# Shaping a nanobody against ribosome hibernation promoting factor

The target was ribosome hibernation promoting factor, a bacterial protein that helps hold ribosomes inactive when growth slows. The site considered here spanned two helices and the neighboring loops and strands.

Target sequence: MQIEVHGQNIEVTDALRSYVEEKMTRLGRHGTRGELRVQLRVDKPDHRAEGNLKLPGGDYHADASAQTMYAAIDLLVDKLDRLLIKHKEKLTDHRRGDNPTRDGTFG

Starting nanobody (VHH) sequence: QVQLQESGGGLVQAGGSLRLSCAASGYTFSNYVEAWYRQAPGKEREFVAAILPTGHPIYADSVKGRFTISRDNAKNTVYLQMNSLKPEDTAVYYCAAEDEDGPGEYLYWGQGTQVTVSS

Predicted starting complex, target first:
């Protein structure tokens, strides 16, 4: 998982970058290669973390807000984790009603 | 008025241990990330460890398995237990806190404490 972290109206400190990288590294436990772009902003009193996840077979977006940037990142990683699980299930567990193939001859 | 006061630095032989403490005031400690940085002579300040409000620790690769960061929210204090110290751990160690209003702009620093590891 390749991770980029950008601040829109803040500077990304070493502690903040290390936290994002460590939290988002957990997403790699699903074995999926991809790119994650994280954008961080402060709109007082809210801290907002936005993630764009580019995977083979799909692109996903999530955002979260909280009273601290680290709390916002926690919420974001939870949302991205759920999206990644759903992405993997969609790629590996095709059912006729969900995403049938054109040879739709499965019994 | 944020204050961070480090203590526990000193001279120790290689393989030894030290525990650093950082007492904090002037902000809601339980909502902030507490961190340790260090700066060796002629080098840039580098990240050592951080601990989140949730208690989740983060370590630089160079200290994993040897250093343990912890926090006591009741005492507004963050600790760095340093074991198996090496001469390359010699540095001034700084306590830092990241303000909820914006990392970087609101990063608070202590005065630093010297750790010297002799061989």
């Amino acid at each position: 998982m390749q991770i980029e972290v950008h601040g829109q109206n803040i500077e990304v400190t070493d502690a903040l970058r290390s936290y994002v990288e460590e939290k988002m590294t957990r997403l790699g436990r699903h074995g999926t290669r991809g790119e994650l772009r994280v954008q961080l902003r402060v709109d007082k009193p809210d801290h907002r973390a936005e993630g764009n996840l580019k995977l083979p077979g799909g692109d996903y977006h999530a955002d979260a807000s909280a009273q601290t940037m680290y709390a916002a990142i926690d919420l974001l990683v939870d949302k991205l984790d759920r999206l990644l699980i759903k992405h993997k299930e969609k790629l590996t567990d095709h059912r006729r009603g969900d995403n049938p193939t054109r040879d739709g001859t499965f019994g | 008025q944020v204050q961070l006061q480090e203590s526990g630095g000193g001279l120790v032989q290689a393989g030894g241990s030290l525990r650093l403490s950082c007492a904090a005031s002037g902000y809601t400690f339980s909502n902030y990330v507490e961190a340790w940085y260090r700066q060796a002579p002629g080098k840039e300040r580098e990240f050592v460890a951080a601990i989140l409000p949730t208690g989740h620790p983060i370590y630089a690769d160079s200290v994993k398995g040897r250093f343990t960061i912890s926090r006591d929210n009741a005492k507004n204090t963050v600790y760095l237990q340093m074991n198996s110290l090496k001469p390359e751990d010699t540095a001034v160690y700084y306590c830092a806190a990241e303000d909820e209003d914006g990392p970087g702009e609101y990063l608070y620093w202590g005065q630093g404490t010297q750790v010297t590891v002799s061989s």

Residues are numbered sequentially along each chain, not by an antibody scheme. All structures and effects on binding were computed, and none was tested by experiment. Each mutant was made from the running best and compared with it.

## The CDR3 loop

The first mutant carried E98N in the binder's CDR3. The starting design could not be placed reliably on the target, so Glu98 had no assignable partners. The predicted verdict on E98N was reduced binding, and Glu98 stayed. The mutant could not be placed either, leaving no contacts to explain the loss.

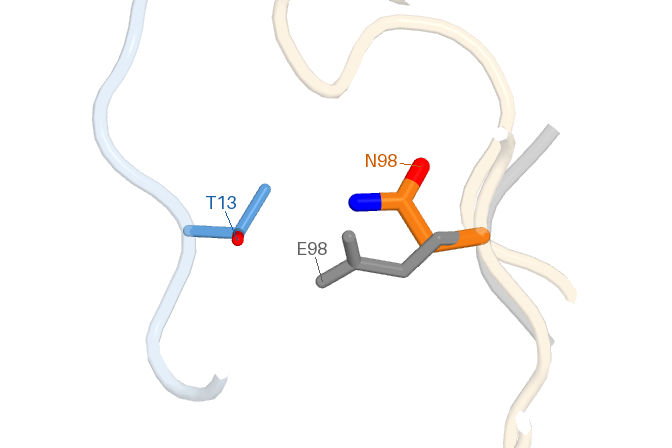
E98N near target Thr13, with the old binder laid onto the new pose and, as in every close-up, the old side chain gray, the new one orange and target residues blue. Throughout, dashed lines are the polar contacts of just the one model drawn; only those that persist from model to model count as bonds in the text.

L107T replaced Leu107, whose partners were likewise unknown, with a smaller, polar residue. The modeled interface after L107T was plausibly about as stable as before. The binder's position remained uncertain, and the starting design was kept.

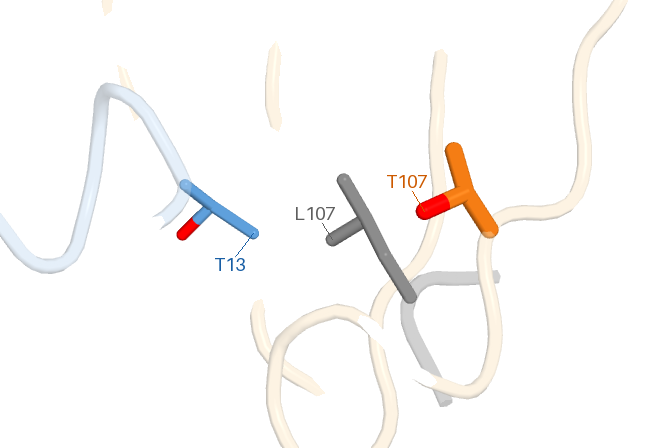
L107T near target Thr13.

D101Y and G102Y put two aromatic rings in place of Asp101 and Gly102, neither of which had defined contacts. Carrying both, the nanobody was predicted to be a stronger binder, and it became the running best. It now adopted a definite pose. Tyr101 made a backbone hydrogen bond to target His47 and lay against target Gln67 and Thr68, while Tyr102 rested on target Lys44 and hydrogen-bonded to it. The rings probably supplied surface to bury, and losing a glycine may have stiffened the loop, but neither mutation was tested alone.

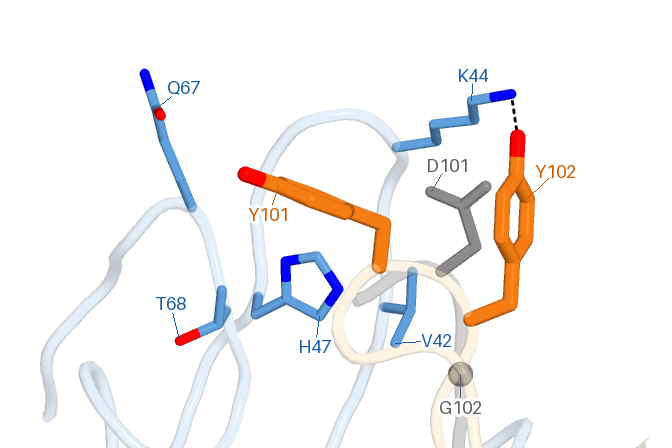
D101Y and G102Y with target Val42, Lys44, His47, Gln67 and Thr68.

## CDR2 and CDR3 along the target's helices and loops

L52D and Y106F changed Leu52 in CDR2, which sat against target Tyr19 and Tyr70, and Tyr106 in CDR3, which touched target Thr13. Under this pair, predicted affinity moved sharply downward, and both were discarded. No reliable pose survived. Burying a carboxylate against two aromatic rings would be costly, although the mutation at 106 may have contributed too.

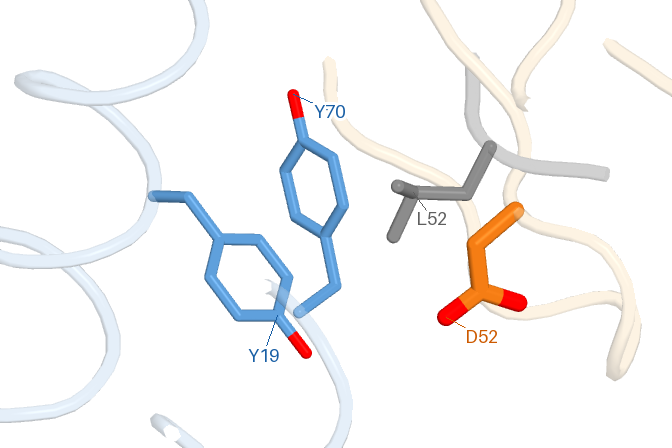
L52D with target Tyr19 and Tyr70.

P103A removed a proline ring that contacted target Val42, His47 and Met69. For predicted binding, P103A was neutral, and Pro103 was retained. Ala103 gave up that packing but made a backbone hydrogen bond to target His47, which may have offset the loss.

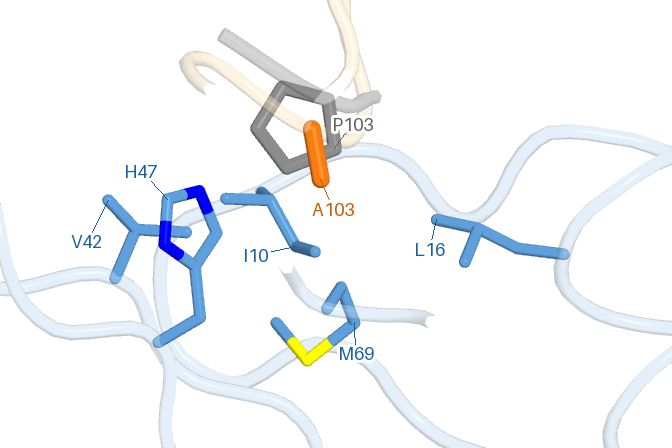
P103A with target Ile10, Leu16, Val42, His47 and Met69.

Y106F, now alone, removed the hydroxyl from the binder tyrosine beside target Thr13. Against the running best, it was computed to be weaker, so Tyr106 stayed. Phe106 contacted target Ala15 instead, and binder His56 lost its hydrogen bond to target Glu22. The hydroxyl may have helped to seat the binder, with effects reaching as far as CDR2.

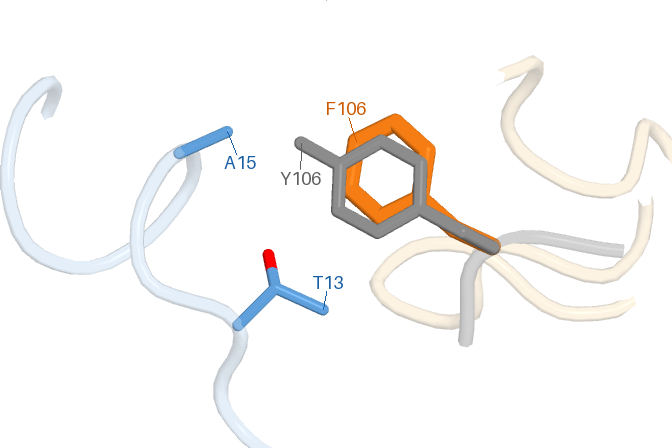
Y106F with target Thr13 and Ala15.

I58L moved the branch point of Ile58, a CDR2 side chain lying against target Ser18 and Tyr19. The predicted verdict was greatly improved binding, and this mutant became the running best. Leu58 kept both contacts and also reached target Ala15. Since the two residues are equal in size and similarly nonpolar, the gain probably came from shape: leucine branches farther from the backbone and may have fitted the helix more closely.

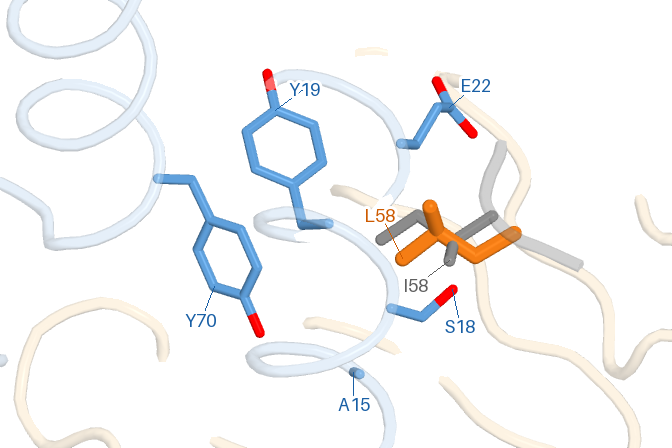
I58L with target Ala15, Ser18, Tyr19, Glu22 and Tyr70.

L52K and Y101E introduced two charges. Leu52 had contacted target Tyr19 and Tyr70, while Tyr101 had lain against target Gln67 and Thr68, with backbone hydrogen bonds to target Lys44 and His47. The modeled interface afterward was plausibly far less stable, and the pair was rejected. The binder no longer had a defined position. Either charge could have spoiled a surface suited to uncharged packing.

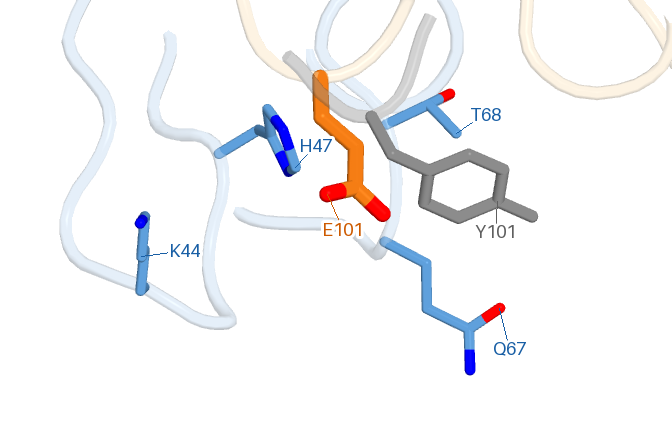
Y101E with target Lys44, His47, Gln67 and Thr68.

L58S and Y102Q replaced Leu58, which covered target Ala15, Ser18 and Tyr19, and Tyr102, which leaned on target Lys44. Carrying these, the nanobody was expected to bind much more weakly than the running best, and neither was kept. Ser58 hydrogen-bonded to target Glu22 while binder His56 lost that bond, and Gln102 only grazed target Lys44 and His47. Binder Phe47 and Ala50 gained contacts with target Ser18 and Ala15, respectively, but these apparently could not replace the packing lost at the two mutated positions.

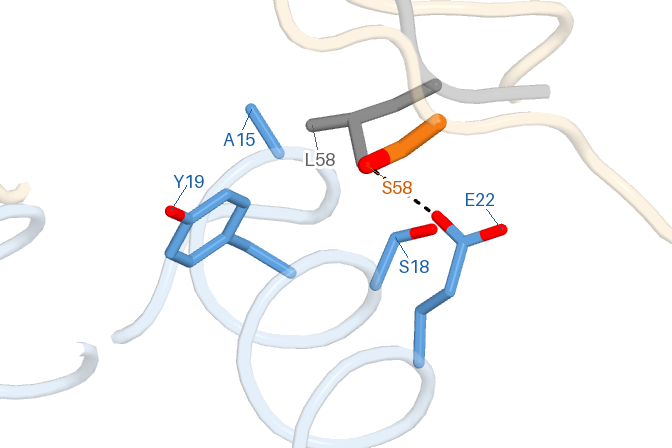
L58S with target Ala15, Ser18, Tyr19 and Glu22.

L58N and G104L altered the same leucine along with Gly104, which had only brushed target Ile10, Glu11, Thr13 and Leu16. Under these mutations, computed affinity fell steeply, and the running best stood. Asn58 hydrogen-bonded to target Ser18 and still touched Tyr19, while Leu104 met target Glu11 and Thr13.

Elsewhere, binder Tyr37 switched its hydrogen bond from target Asp14 to the backbone of target Ala15, and binder Phe47 gained target Ala15 and Ser18. Binder His56 lost its bond to target Glu22, and Pro103 left target Val42. Such scattered changes suggested that the binder had shifted, whether from polarity at 58, bulk at 104 or both.

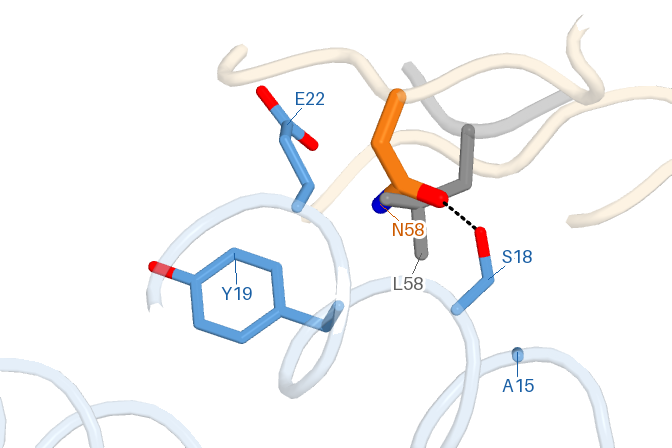
L58N with target Ala15, Ser18, Tyr19 and Glu22.

## Around target Tyr70 and the flanks of CDR3

V33M lengthened Val33, a CDR1 residue resting on target Tyr70. For predicted binding, V33M was severely detrimental, so valine stayed. The mutant could not be positioned with confidence. Both residues are nonpolar, which suggested that the space beside target Tyr70 was too tight for methionine.

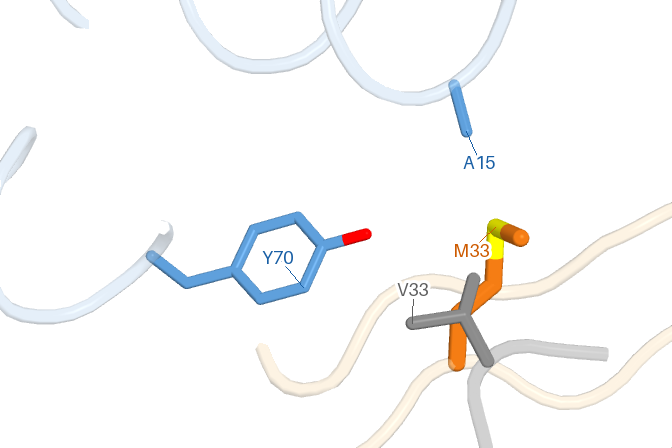
V33M with target Ala15 and Tyr70.

L107Y put a ring in place of Leu107, which had no consistent contact with the target. Compared with the running best, it was predicted to be about equivalent and was not adopted. Tyr107 found no regular partner either. Binder Glu98 lost its hydrogen bond to target Tyr70, and binder Tyr106 its contact with target Thr13, without evident cost. Together with L107T, this suggested a tolerant position.

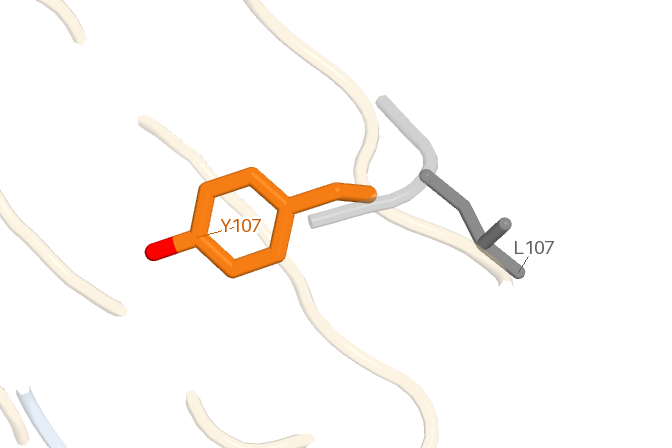
L107Y, with no target residue near enough to be drawn.

L52F and Y106D changed Leu52, still against target Tyr19 and Tyr70, and Tyr106, which by then both touched target Thr13 and hydrogen-bonded to the backbone of target Ala15. The computed verdict was greatly reduced binding, and both were dropped. No dependable pose remained. Phenylalanine may have crowded the target tyrosines, or aspartate may have been too short to do the work of Tyr106; the two effects could not be separated.

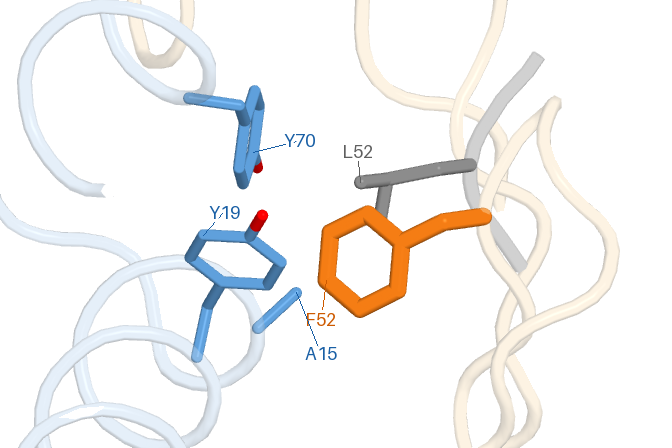
L52F with target Ala15, Tyr19 and Tyr70.

E100Q neutralized Glu100, which lay against target Thr68 and Tyr70. The modeled interface after E100Q was plausibly more stable, and this mutant became the running best. Gln100 touched only target Thr68, so added contacts did not explain the gain. An amide may simply have been cheaper to shield from water than a carboxylate with no positive partner.

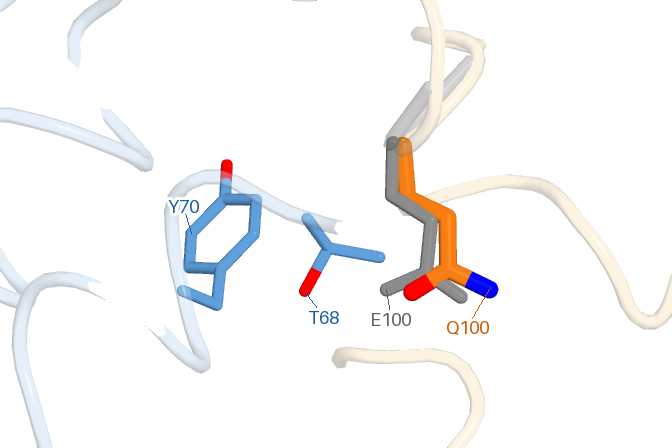
E100Q with target Thr68 and Tyr70.

D99N neutralized the neighboring Asp99, which had no lasting target contact. Carrying D99N, the binder was predicted to be little different from the running best, and Asp99 stayed. Asn99 also remained out of contact, suggesting that removing negative charge was not a general benefit along this loop.

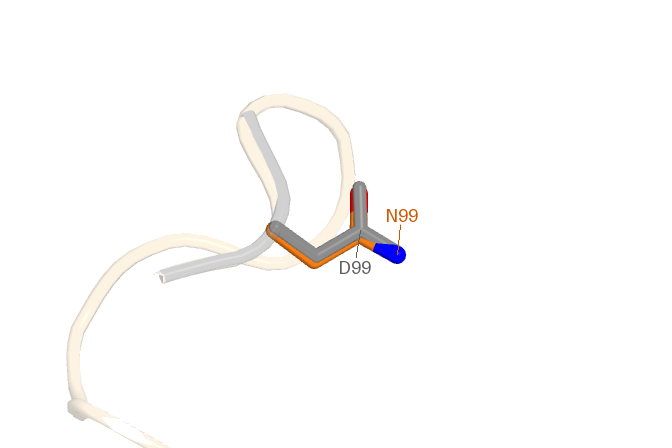
D99N, with no target residue near enough to be drawn.

## CDR2 beside target Glu22

H56Y came with the reversion Q100E. Binder His56 had rested on target Tyr19 and hydrogen-bonded to target Glu22, and Gln100 had touched target Thr68. Under the pair, predicted affinity moved downward, and neither was carried forward. Tyr56 kept both interactions and added target Lys23, while Glu100 still touched target Thr68. Restoring the less favored glutamate could have accounted for the loss, so the effect of Tyr56 itself remained open.

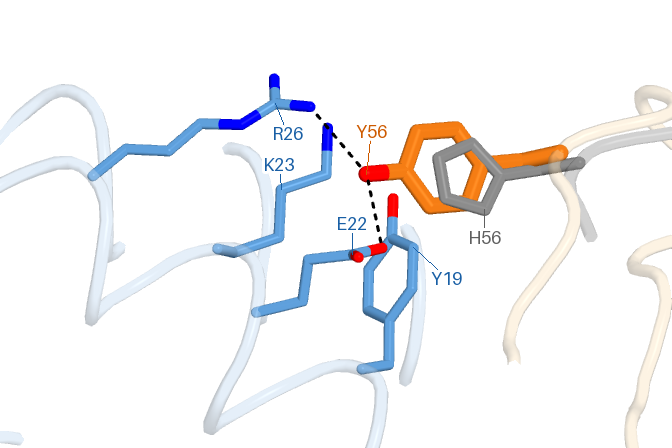
H56Y with target Tyr19, Glu22, Lys23 and Arg26.

H56K, made alone, exchanged the same histidine, with its contacts to target Tyr19 and Glu22, for a flexible cation. For binding, H56K was predicted to be strongly detrimental, and His56 stayed. Lys56 formed a salt bridge with target Glu22 but lost target Tyr19. A salt bridge competing with water was probably a poor trade for a compact ring that could pack and hydrogen-bond at once.

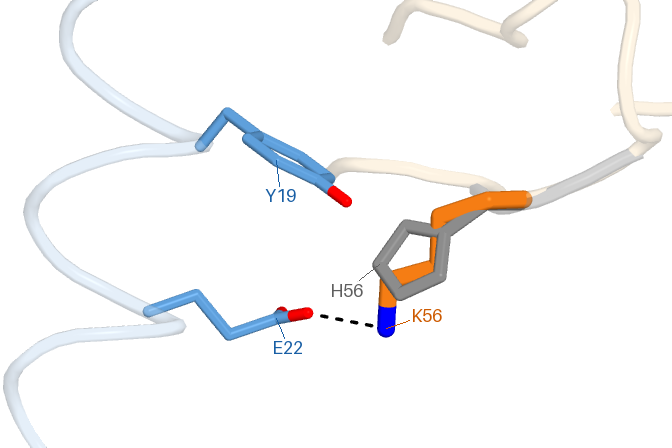
H56K with target Tyr19 and Glu22.

## The whole interface

The best design overall carried I58L, E100Q, D101Y and G102Y. It was predicted to bind far better than the start, with a confidently modeled interface.

Final sequence: QVQLQESGGGLVQAGGSLRLSCAASGYTFSNYVEAWYRQAPGKEREFVAAILPTGHPLYADSVKGRFTISRDNAKNTVYLQMNSLKPEDTAVYYCAAEDQYYPGEYLYWGQGTQVTVSS

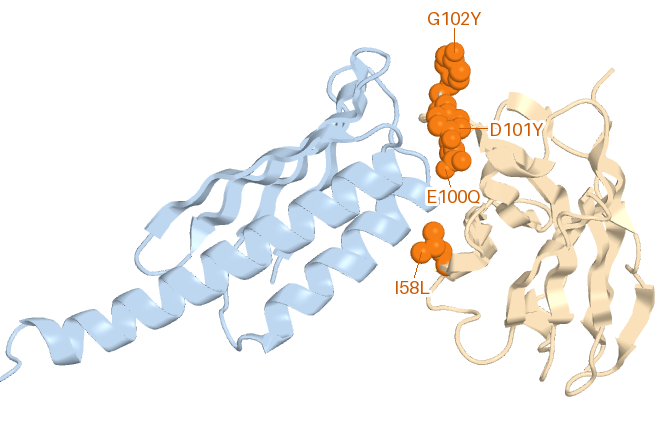
The final complex, with the target pale blue, the binder pale orange and the side chains that differ from the start as orange spheres.

Against target Ala15, Ser18, Tyr19 and Tyr70, the predictions favored closely fitted aliphatic side chains: binder Val33, Leu52 and Leu58, although Leu52 was never changed alone. Beside them, they favored a ring at binder position 56 able to reach both target Tyr19 and Glu22. Framework Tyr37 and Phe47 met target Asp14 but were not varied.

In CDR3, the predictions favored Glu98, hydrogen-bonded to target Thr13 and Tyr70; neutral Gln100 at target Thr68; the Tyr101 and Tyr102 pair across target Lys44, His47, Gln67 and Thr68; and Tyr106, hydroxyl included, at target Thr13 and Ala15. Binder positions 99, 103 and 107 tolerated the substitutions tried.

The predictions argued against methionine at binder position 33, lysine at 56, asparagine at 98 and phenylalanine at 106. On the less direct evidence of double mutants, they also disfavored charge or extra bulk at 52, small polar residues at 58 and charge at 101. A new hydrogen bond or salt bridge did not rescue any mutant that gave up packing along the target helix bearing Tyr19.